A phenylalanine on a strand, with a leucine close by and acidic residues around the edges, marked the binding site on this target, an RNase H type-1 domain-containing protein from Facklamia. The binder was a helical minibinder of 90 residues. Every structure and every effect on binding described here is a computed estimate, and none was measured.

Target sequence: MLTIYMDAAFDPKTGEAGLAYVIIDGQSRQYNKYYCSKLMDNHQAEFVCLRQVLRDLLLVKSSLNQVLAIKTDSKIVADSFDKGYVKSNNYQAYLSEILQLADQFDLIFVTWLPEKKNRQADGLAKQALHRQGLVEVLS

Starting binder: DPAFDFMLDDLEGRISPAIAEALRALAADPEQPEKRKMFFSRARQYVRSREREIAETGGDPALQRRRLEALREKGTRAALLFIRAFLGDV

Structure prediction before any mutation:
Amino acid sequence: MLTIYMDAAFDPKTGEAGLAYVIIDGQSRQYNKYYCSKLMDNHQAEFVCLRQVLRDLLLVKSSLNQVLAIKTDSKIVADSFDKGYVKSNNYQAYLSEILQLADQFDLIFVTWLPEKKNRQADGLAKQALHRQGLVEVLS
Amino acid sequence: DPAFDFMLDDLEGRISPAIAEALRALAADPEQPEKRKMFFSRARQYVRSREREIAETGGDPALQRRRLEALREKGTRAALLFIRAFLGDV
């Protein structure tokens, strides 16, 4: 089982976002930080973060046949993934891509958790927004 | 849950009777709501993927059969992974 905590930090003044996730595999703990720009809101940043988690895990063939437990404090992301639908046109294209990526994995969950239980991912997302440390820029 | 019932029916003969019984017992268990919700979510994903395959392969019955067969194999692996990860011995 891989447990993944994800979060995004969005600056509404600049349209910039920091994205981060932490992968827990037994006793192993790894993380990644990403920066992107030209986003419209914080919800879009959370969808982009989930898409990035899935894109990265597709490059790791051992992840395809494991249980993936993805945790997010974004209720719209968790609910939209569960329903396979989102009402807003602003997010439909992201969700459609996310669902196509998710189809590559044998067993994947995207579940909500309280923000207080997502502190490491939140801190990493804020670092990513400010390009602190090793941060990959997404185009 | 209609998606749950559909998934189990569609996997009939691919999963053992013991696995099918364990999943049905989970669906009825008031003491395991989180595990039940998790498998119901997977069942909804299964139904959506099936609808997508039918739509994408419309007009080609042979391709549709092959794609739906591949989906059933994946659904079988998902059920086995779920049992091993969350329900233990079956």
């Amino acid at each position: 089982m891989l447990t993944i905590y994800m979060d995004a930090a969005f600056d509404p003044k600049t349209g910039e976002a920091g994205l981060a996730y932490v992968i827990i595999d037994g006793q192993s703990r790894q993380y990644n930080k990403y920066y992107c720009s030209k986003l419209m809101d914080n919800h879009q940043a959370e969808f982009v973060c989930l898409r990035q988690v899935l894109r990265d895990l597709l490059l790791v063939k051992s992840s395809l046949n494991q249980v993936l437990a993805i945790k997010t404090d974004s209720k719209i992301v968790a609910d939209s993934f569960d329903k396979g639908y989102v009402k807003s046109n602003n997010y439909q294209a992201y969700l459609s891509e996310i669902l196509q990526l998710a189809d590559q994995f044998d067993l994947i969950f995207v579940t909500w958790l309280p923000e207080k239980k997502n502190r490491q991912a939140d801190g990493l997302a804020k670092q990513a927004l400010h390009r602190q440390g090793l941060v990959e820029v997404l185009s | 849950d209609p998606a749950f019932d559909f998934m189990l029916d569609d996997l009939e003969g691919r999963i053992s009777p013991a696995i099918a019984e364990a999943l049905r017992a989970l669906a009825a268990d008031p003491e395991q709501p989180e595990k039940r919700k998790m498998f119901f979510s997977r069942a909804r994903q299964y139904v959506r993927s099936r609808e997508r395959e039918i739509a994408e392969t419309g007009g080609d019955p042979a391709l549709q059969r092959r794609r739906l067969e591949a989906l059933r194999e994946k659904g079988t692996r998902a059920a086995l992974l779920f049992i091993r990860a969350f329900l233990g011995d079956v």

The binder met the target with its third and fourth helices. Its hydrophobic side chains covered the target's Phe109 and Leu107, while its arginines paired with the target's Asp82, Asp103 and Asp106. Each mutant was made from the best design so far, called the reference, and ranked against it. The starting binder was the initial reference, and all edits refer to binder positions.

The first mutant combined R77Q and F82M in helix 4. The binder's Arg77 had formed a salt bridge with target Asp106, and its Phe82 had rested against target Leu107 and Phe109. Predicted binding strength was far lower than for the reference, and the complex could not be modelled with confidence. Losing either the charge pair or the aromatic ring could have been responsible.

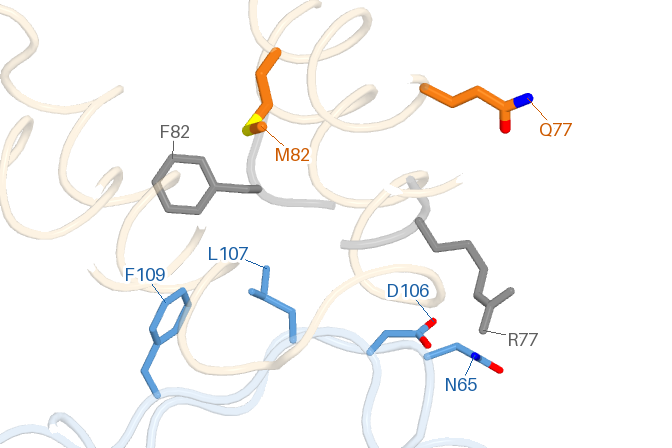
R77Q and F82M are laid onto the reference pose near target Asp106, Leu107 and Phe109, with old side chains in gray, new ones in orange and target residues in blue. In every panel, a dashed line is a polar contact in that particular model; the text counts only contacts that most of the models share.

S41A and Q45R changed helix 3. Binder Ser41 had hydrogen-bonded to target Asp82, while binder Gln45 had touched target Phe81 and bonded to the backbone of Ile108. What the pair did to modelled binding was leave it about as it was, so the reference stayed. Ala41 only grazed Asp82, but Arg45 kept the bond to Ile108. The serine's hydrogen bond therefore seemed dispensable, and either long polar side chain could apparently reach the target's strand.

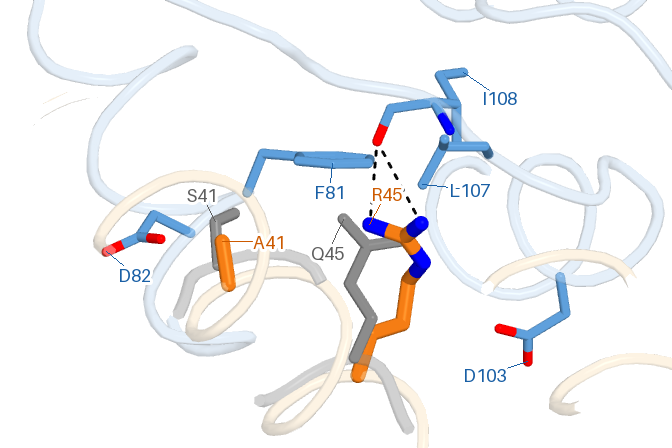
S41A and Q45R are shown with target Phe81, Asp82 and Ile108.

R44I and A78V touched both interface helices. In the binder, Arg44 had made a salt bridge to target Asp82, and Ala78 had just brushed target Asp106 and Leu107. Binding was computed for this mutant, and the edits hurt it badly. No reliable pose emerged. A lost charge pair and crowding by the branched valine were both plausible causes, which this mutant could not separate.

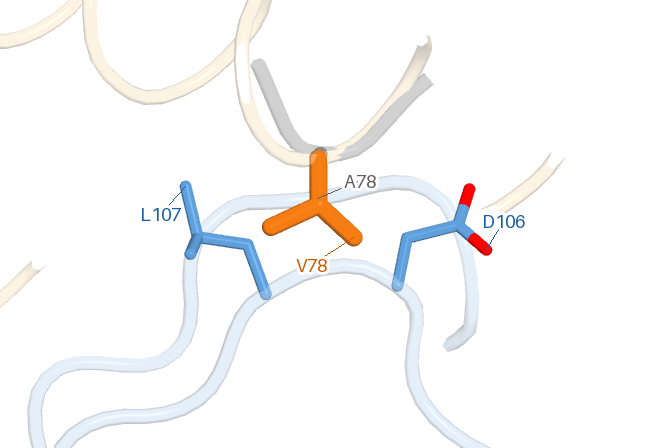
A78V is laid onto the reference pose beside target Asp106 and Leu107.

Another mutant paired R52H with A78L, replacing the helix 3 arginine that bridged to target Asp103 and the same small alanine. Its binding strength was predicted to fall far below that of the reference, and its placement was uncertain. Histidine is shorter than arginine and mostly uncharged, while leucine needs much more room than alanine, so either edit might have disturbed the fit.

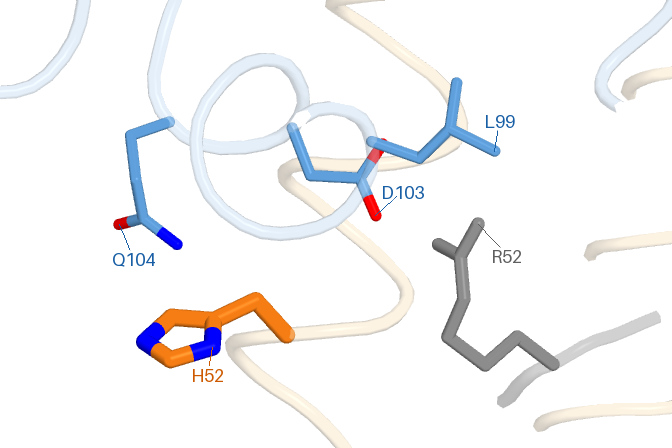
R52H is overlaid on the reference pose near target Leu99, Asp103 and Gln104.

F39L altered a helix 3 phenylalanine that had no persistent contact with the target. Its predicted effect was to weaken binding severely, leaving no dependable pose. Interface contacts did not explain this, although the ring may have supported the binder's own helix packing.

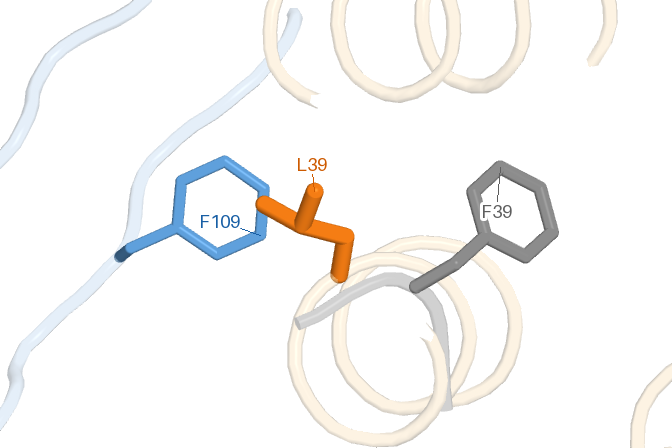
F39L is laid onto the reference pose, with target Phe109 drawn.

S49K and R52H replaced two binder residues directed at target Asp103, the serine through a hydrogen bond and the arginine through a salt bridge. When binding was modelled, the pair did heavy damage, and no trustworthy complex resulted. Lysine might seem a natural partner for aspartate, but it may have been too long for a place where serine already reached. The histidine could equally have been at fault.

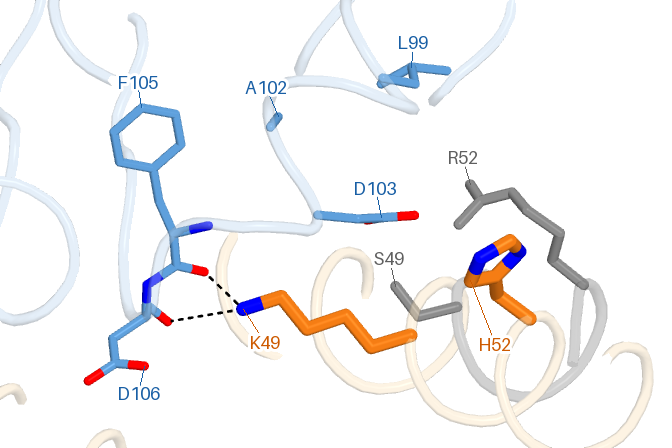
S49K and R52H appear with target Leu99, Ala102 and Asp103.

I19Q and M38L came together in the next mutant. Binder Ile19, in helix 2, had made no lasting target contact, whereas Met38, in helix 3, had lain against target Phe109. Predicted binding strength was higher than for the reference, and both edits were carried forward. Leu38 still covered Phe109, and Gln19 stayed off the interface. Binder Leu81 gained contact with target Gln66, while a few contacts elsewhere dropped out. The less flexible leucine may have suited the ring, but neither edit could be credited alone.

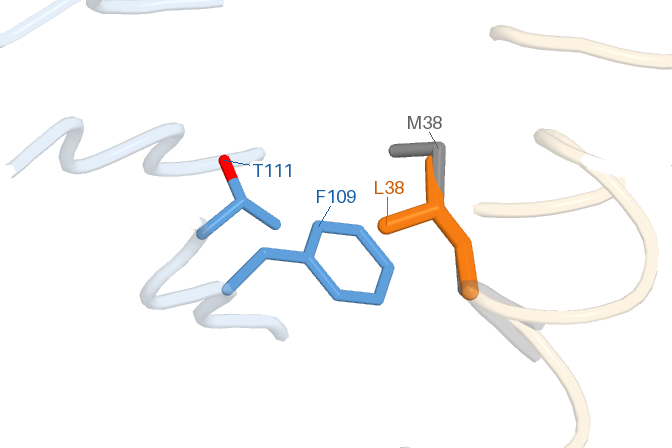
M38L is shown beside target Phe109 and Thr111.

R48K and R52G were made on this new reference. Binder Arg48 had hydrogen-bonded to the target backbone at Phe81, Asp82 and Lys83 and leaned on Lys83 and Gly84, and binder Arg52 had paired with target Asp103. What the edits did in the prediction was weaken binding sharply, with no credible pose remaining. Lysine cannot reproduce arginine's spread of hydrogen bonds to the carbonyls at a helix end, and glycine tends to destabilize helices, so both may have contributed.

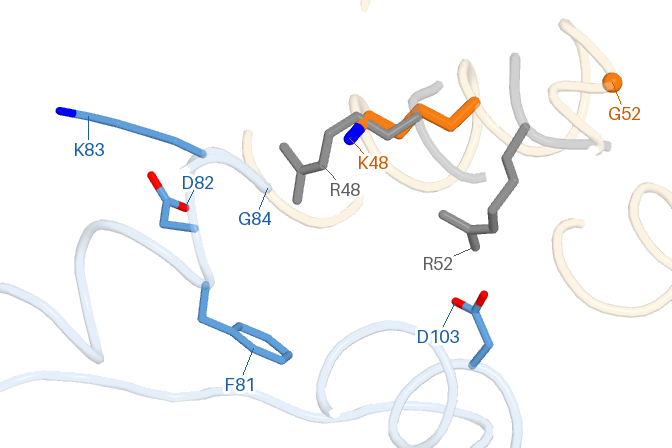
R48K and R52G are laid onto the reference pose near target Phe81, Asp82, Lys83, Gly84 and Asp103.

R42K and R52A changed the binder arginine lying against target Leu107 and the one paired with target Asp103. Binding was evaluated computationally, and the combination hurt it greatly. The binder could not be placed reliably. Poorer cover of the leucine or less positive charge near the aspartate might have accounted for the loss.

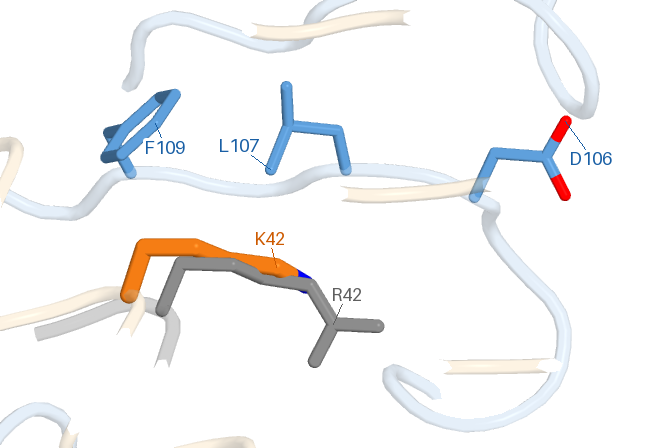
R42K is shown with target Asp106, Leu107 and Phe109.

E53I and E56H replaced two helix 3 glutamates, neither in steady contact with the target. Modelled binding strength rose above that of the reference, and this mutant took its place. The new side chains made no steady contact either. Elsewhere, binder Arg42 regained a backbone bond to target Asp106, binder Lys74 settled against that aspartate, and binder Gln45 again touched target Phe81. Removing negative charge may have eased the approach to an acidic surface, though the share of each edit was unknown.

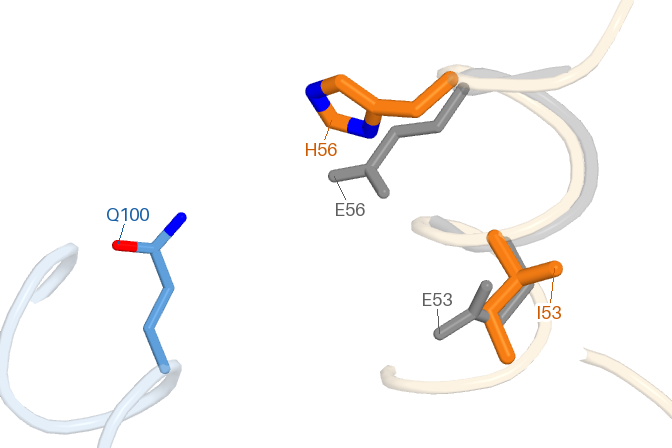
E53I and E56H are shown with target Gln100.

L38V and R48V put valines where the binder had covered target Phe109 and gripped the target backbone at Phe81 and Asp82. Their computed effect was to weaken binding by a wide margin. Val38 still touched Phe109, but Val48 made no stable contact, and the binder's bonds to the backbone of target Asp106 and Ile108 also disappeared. The arginine looked the likelier loss, since a valine side chain is short and cannot donate hydrogen bonds, but that edit was not isolated.

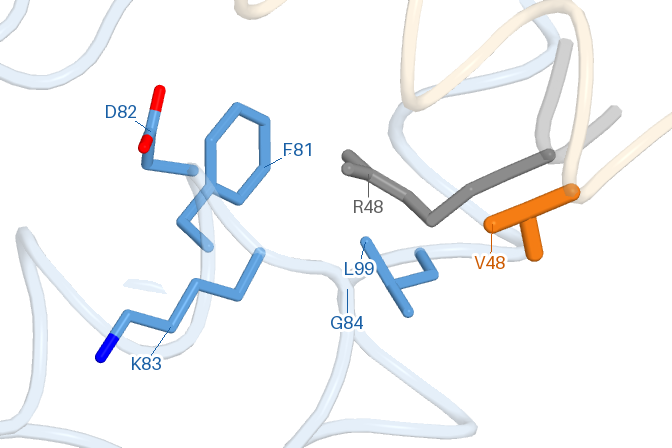
R48V appears with target Phe81, Asp82, Lys83 and Gly84.

A78V was then made alone, at the helix 4 alanine that skimmed target Asp106 and Leu107. Binding was predicted for the single edit, which hurt it severely and left no convincing pose. The helix probably lay too close to the target here to admit a branched side chain. That reading also fitted the earlier mutants carrying valine or leucine at this position, and it meant their partner edits could not be judged from those results.

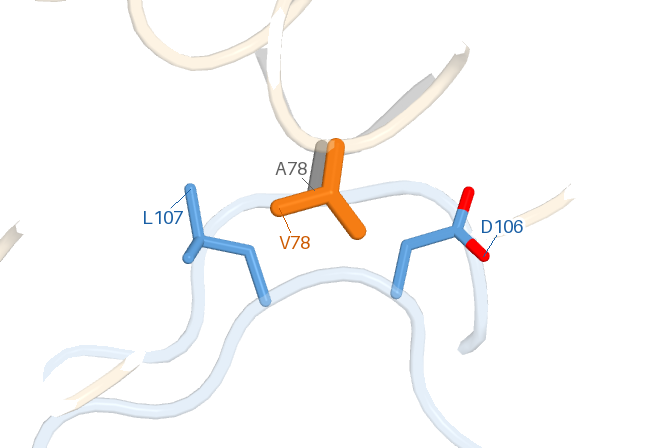
A78V is shown next to target Asp106 and Leu107.

R42M replaced the helix 3 arginine that had bonded to the backbone of target Asp106 and rested on Leu107. Predicted binding strength exceeded that of the reference, and the edit was kept. Met42 gave up the hydrogen bond but stayed on Leu107, where binder Ala78 now joined it. Binder Ser41 traded its bond to target Asp82 for contact with Phe109, binder Lys74 gained a bond to the backbone of target Phe105, and binder Phe86 lost touch with target Val67. The position apparently favored a long, uncharged side chain over a charge beside the hydrophobic patch.

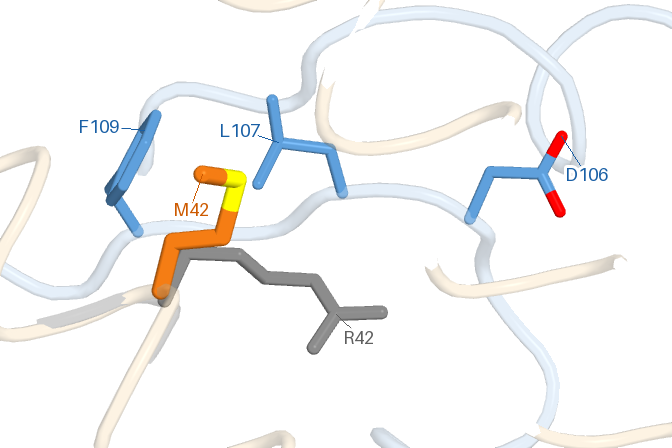
R42M is drawn with target Asp106, Leu107 and Phe109.

R44Y and A78L were applied to the reference carrying Met42. Binder Arg44 had held target Asp82 by both a salt bridge and a backbone hydrogen bond, and binder Ala78 had sat against target Leu107. What these edits did to expected binding was weaken it drastically, and the pose was unresolved. Crowding at position 78 could have sufficed, so the cost of losing Arg44 remained uncertain.

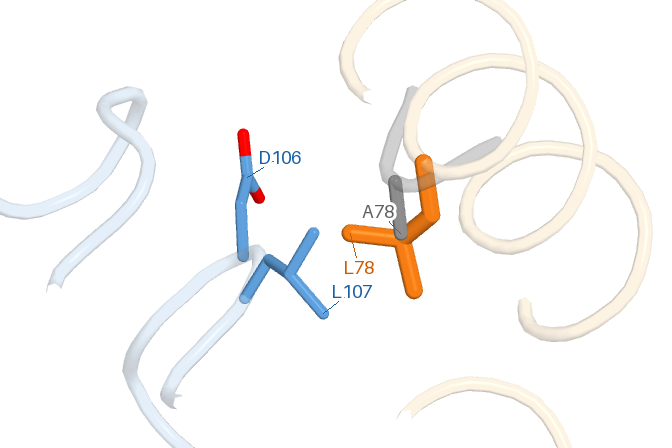
A78L is shown beside target Asp106 and Leu107.

F82I and A85S changed helix 4, where the phenylalanine had covered target Leu107 and Phe109 and the alanine had lightly touched target Met1 and Val67. Binding was modelled for the pair, which hurt it greatly. Ile82 retained both partners and Ser85 grazed Val67, but binder Phe86 came off target Phe109 and binder Gln45 off target Phe81. Isoleucine may have filled the hydrophobic cluster less fully than the ring, although a polar serine at its edge could also have been costly.

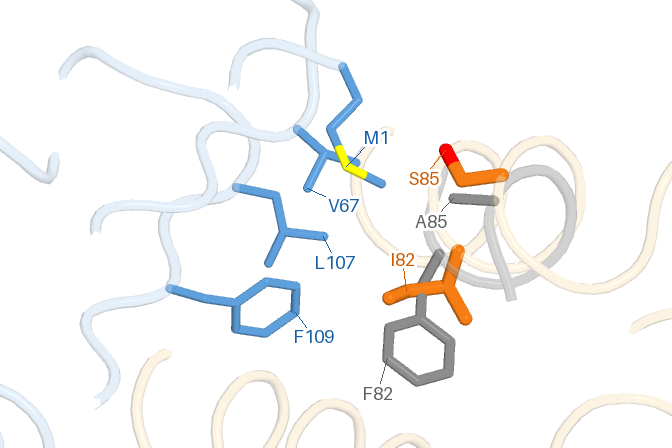
F82I and A85S appear with target Met1, Val67, Leu107 and Phe109.

Q45R and R52K altered the binder glutamine that contacted target Phe81 and Ile108 and the arginine bridged to target Asp103. Computed binding strength was about level with the reference, which was retained. Arg45 preserved both of the glutamine's contacts, while Lys52 had no steady partner. This suggested that a persistent salt bridge at position 52 was not essential, at least with the positive charge still present.

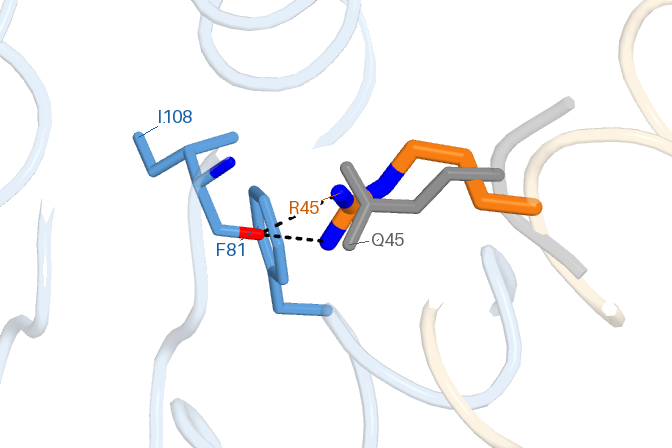
Q45R is shown with target Phe81 and Ile108.

R52K was also made by itself, again replacing the partner of target Asp103. Its predicted effect was to leave binding essentially unchanged, and it was not carried forward. This time Lys52 did form the salt bridge, so lysine appeared an adequate substitute. The mutants with histidine, glycine or alanine here had all carried a second edit, which left a need for positive charge plausible but unproven.

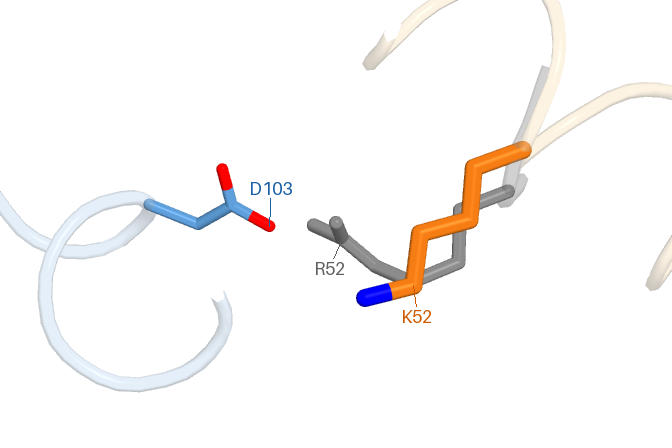
R52K is drawn with target Asp103.

R77V replaced the helix 4 arginine that lay along target Asp106 and formed a salt bridge with it. Binding was computed for this edit, which hurt it badly. Val77 made no lasting contact and the binder shifted, pulling its Leu38 and Ser41 off target Phe109 and moving its Met42 from target Leu107 to Phe109. New hydrogen bonds to target Asp82 evidently did not compensate. Arg77 probably held the helices in register over the hydrophobic patch, a reading consistent with the mutant that contained R77Q.

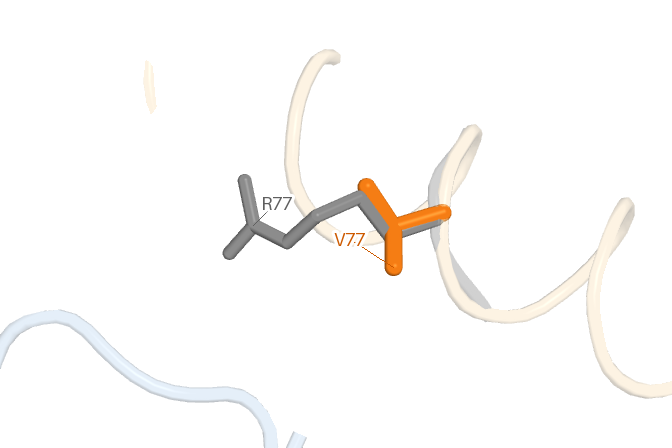
R77V is shown with the old binder laid onto the new pose and no target residue near enough to draw.

The best design in the series was the R42M mutant, which carried I19Q, M38L, R42M, E53I and E56H relative to the start. It ranked far above the starting binder in predicted binding, and its interface was modelled with confidence.

Final binder: DPAFDFMLDDLEGRISPAQAEALRALAADPEQPEKRKLFFSMARQYVRSRERIIAHTGGDPALQRRRLEALREKGTRAALLFIRAFLGDV

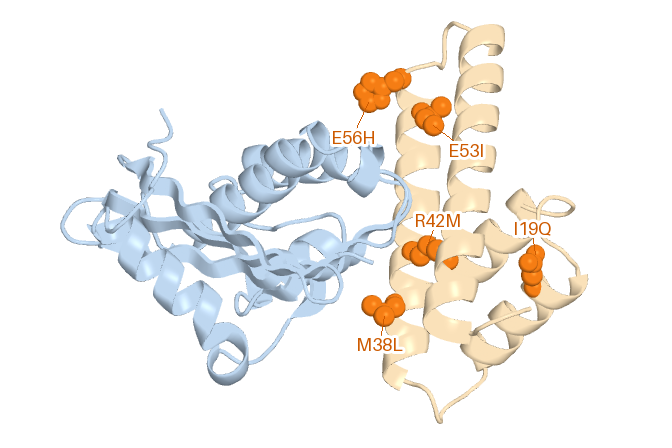
The whole final complex is shown with the target in pale blue, the binder in pale orange and the side chains that differ from the start as orange spheres.

Overall, the predictions favored a hydrophobic center over the target's Leu107 and Phe109, supplied by the binder's Leu38, Met42, Leu81, Phe82 and Phe86. Methionine outranked arginine at position 42, and both mutants that gave up the ring at position 82 fared poorly, though each had a second edit. Single edits supported keeping a small alanine at binder position 78 and a phenylalanine at 39, even though the latter had no steady target contact.

Around that center, the predictions favored positive charges and hydrogen bond donors. The clearest case was binder Arg77 against target Asp106. Paired edits gave less direct support for binder Arg44 at target Asp82, binder Arg48 at the backbone of target Phe81 and Asp82, and binder Ser49 at target Asp103. Binder position 52 accepted arginine or lysine, 45 accepted glutamine or arginine, and 41 appeared not to need its hydroxyl. The features to avoid, by these predictions, were added bulk at 78, short or neutral replacements for the arginines at the rim, smaller side chains in place of the phenylalanines at 39 and 82, and possibly acidic residues at 53 and 56.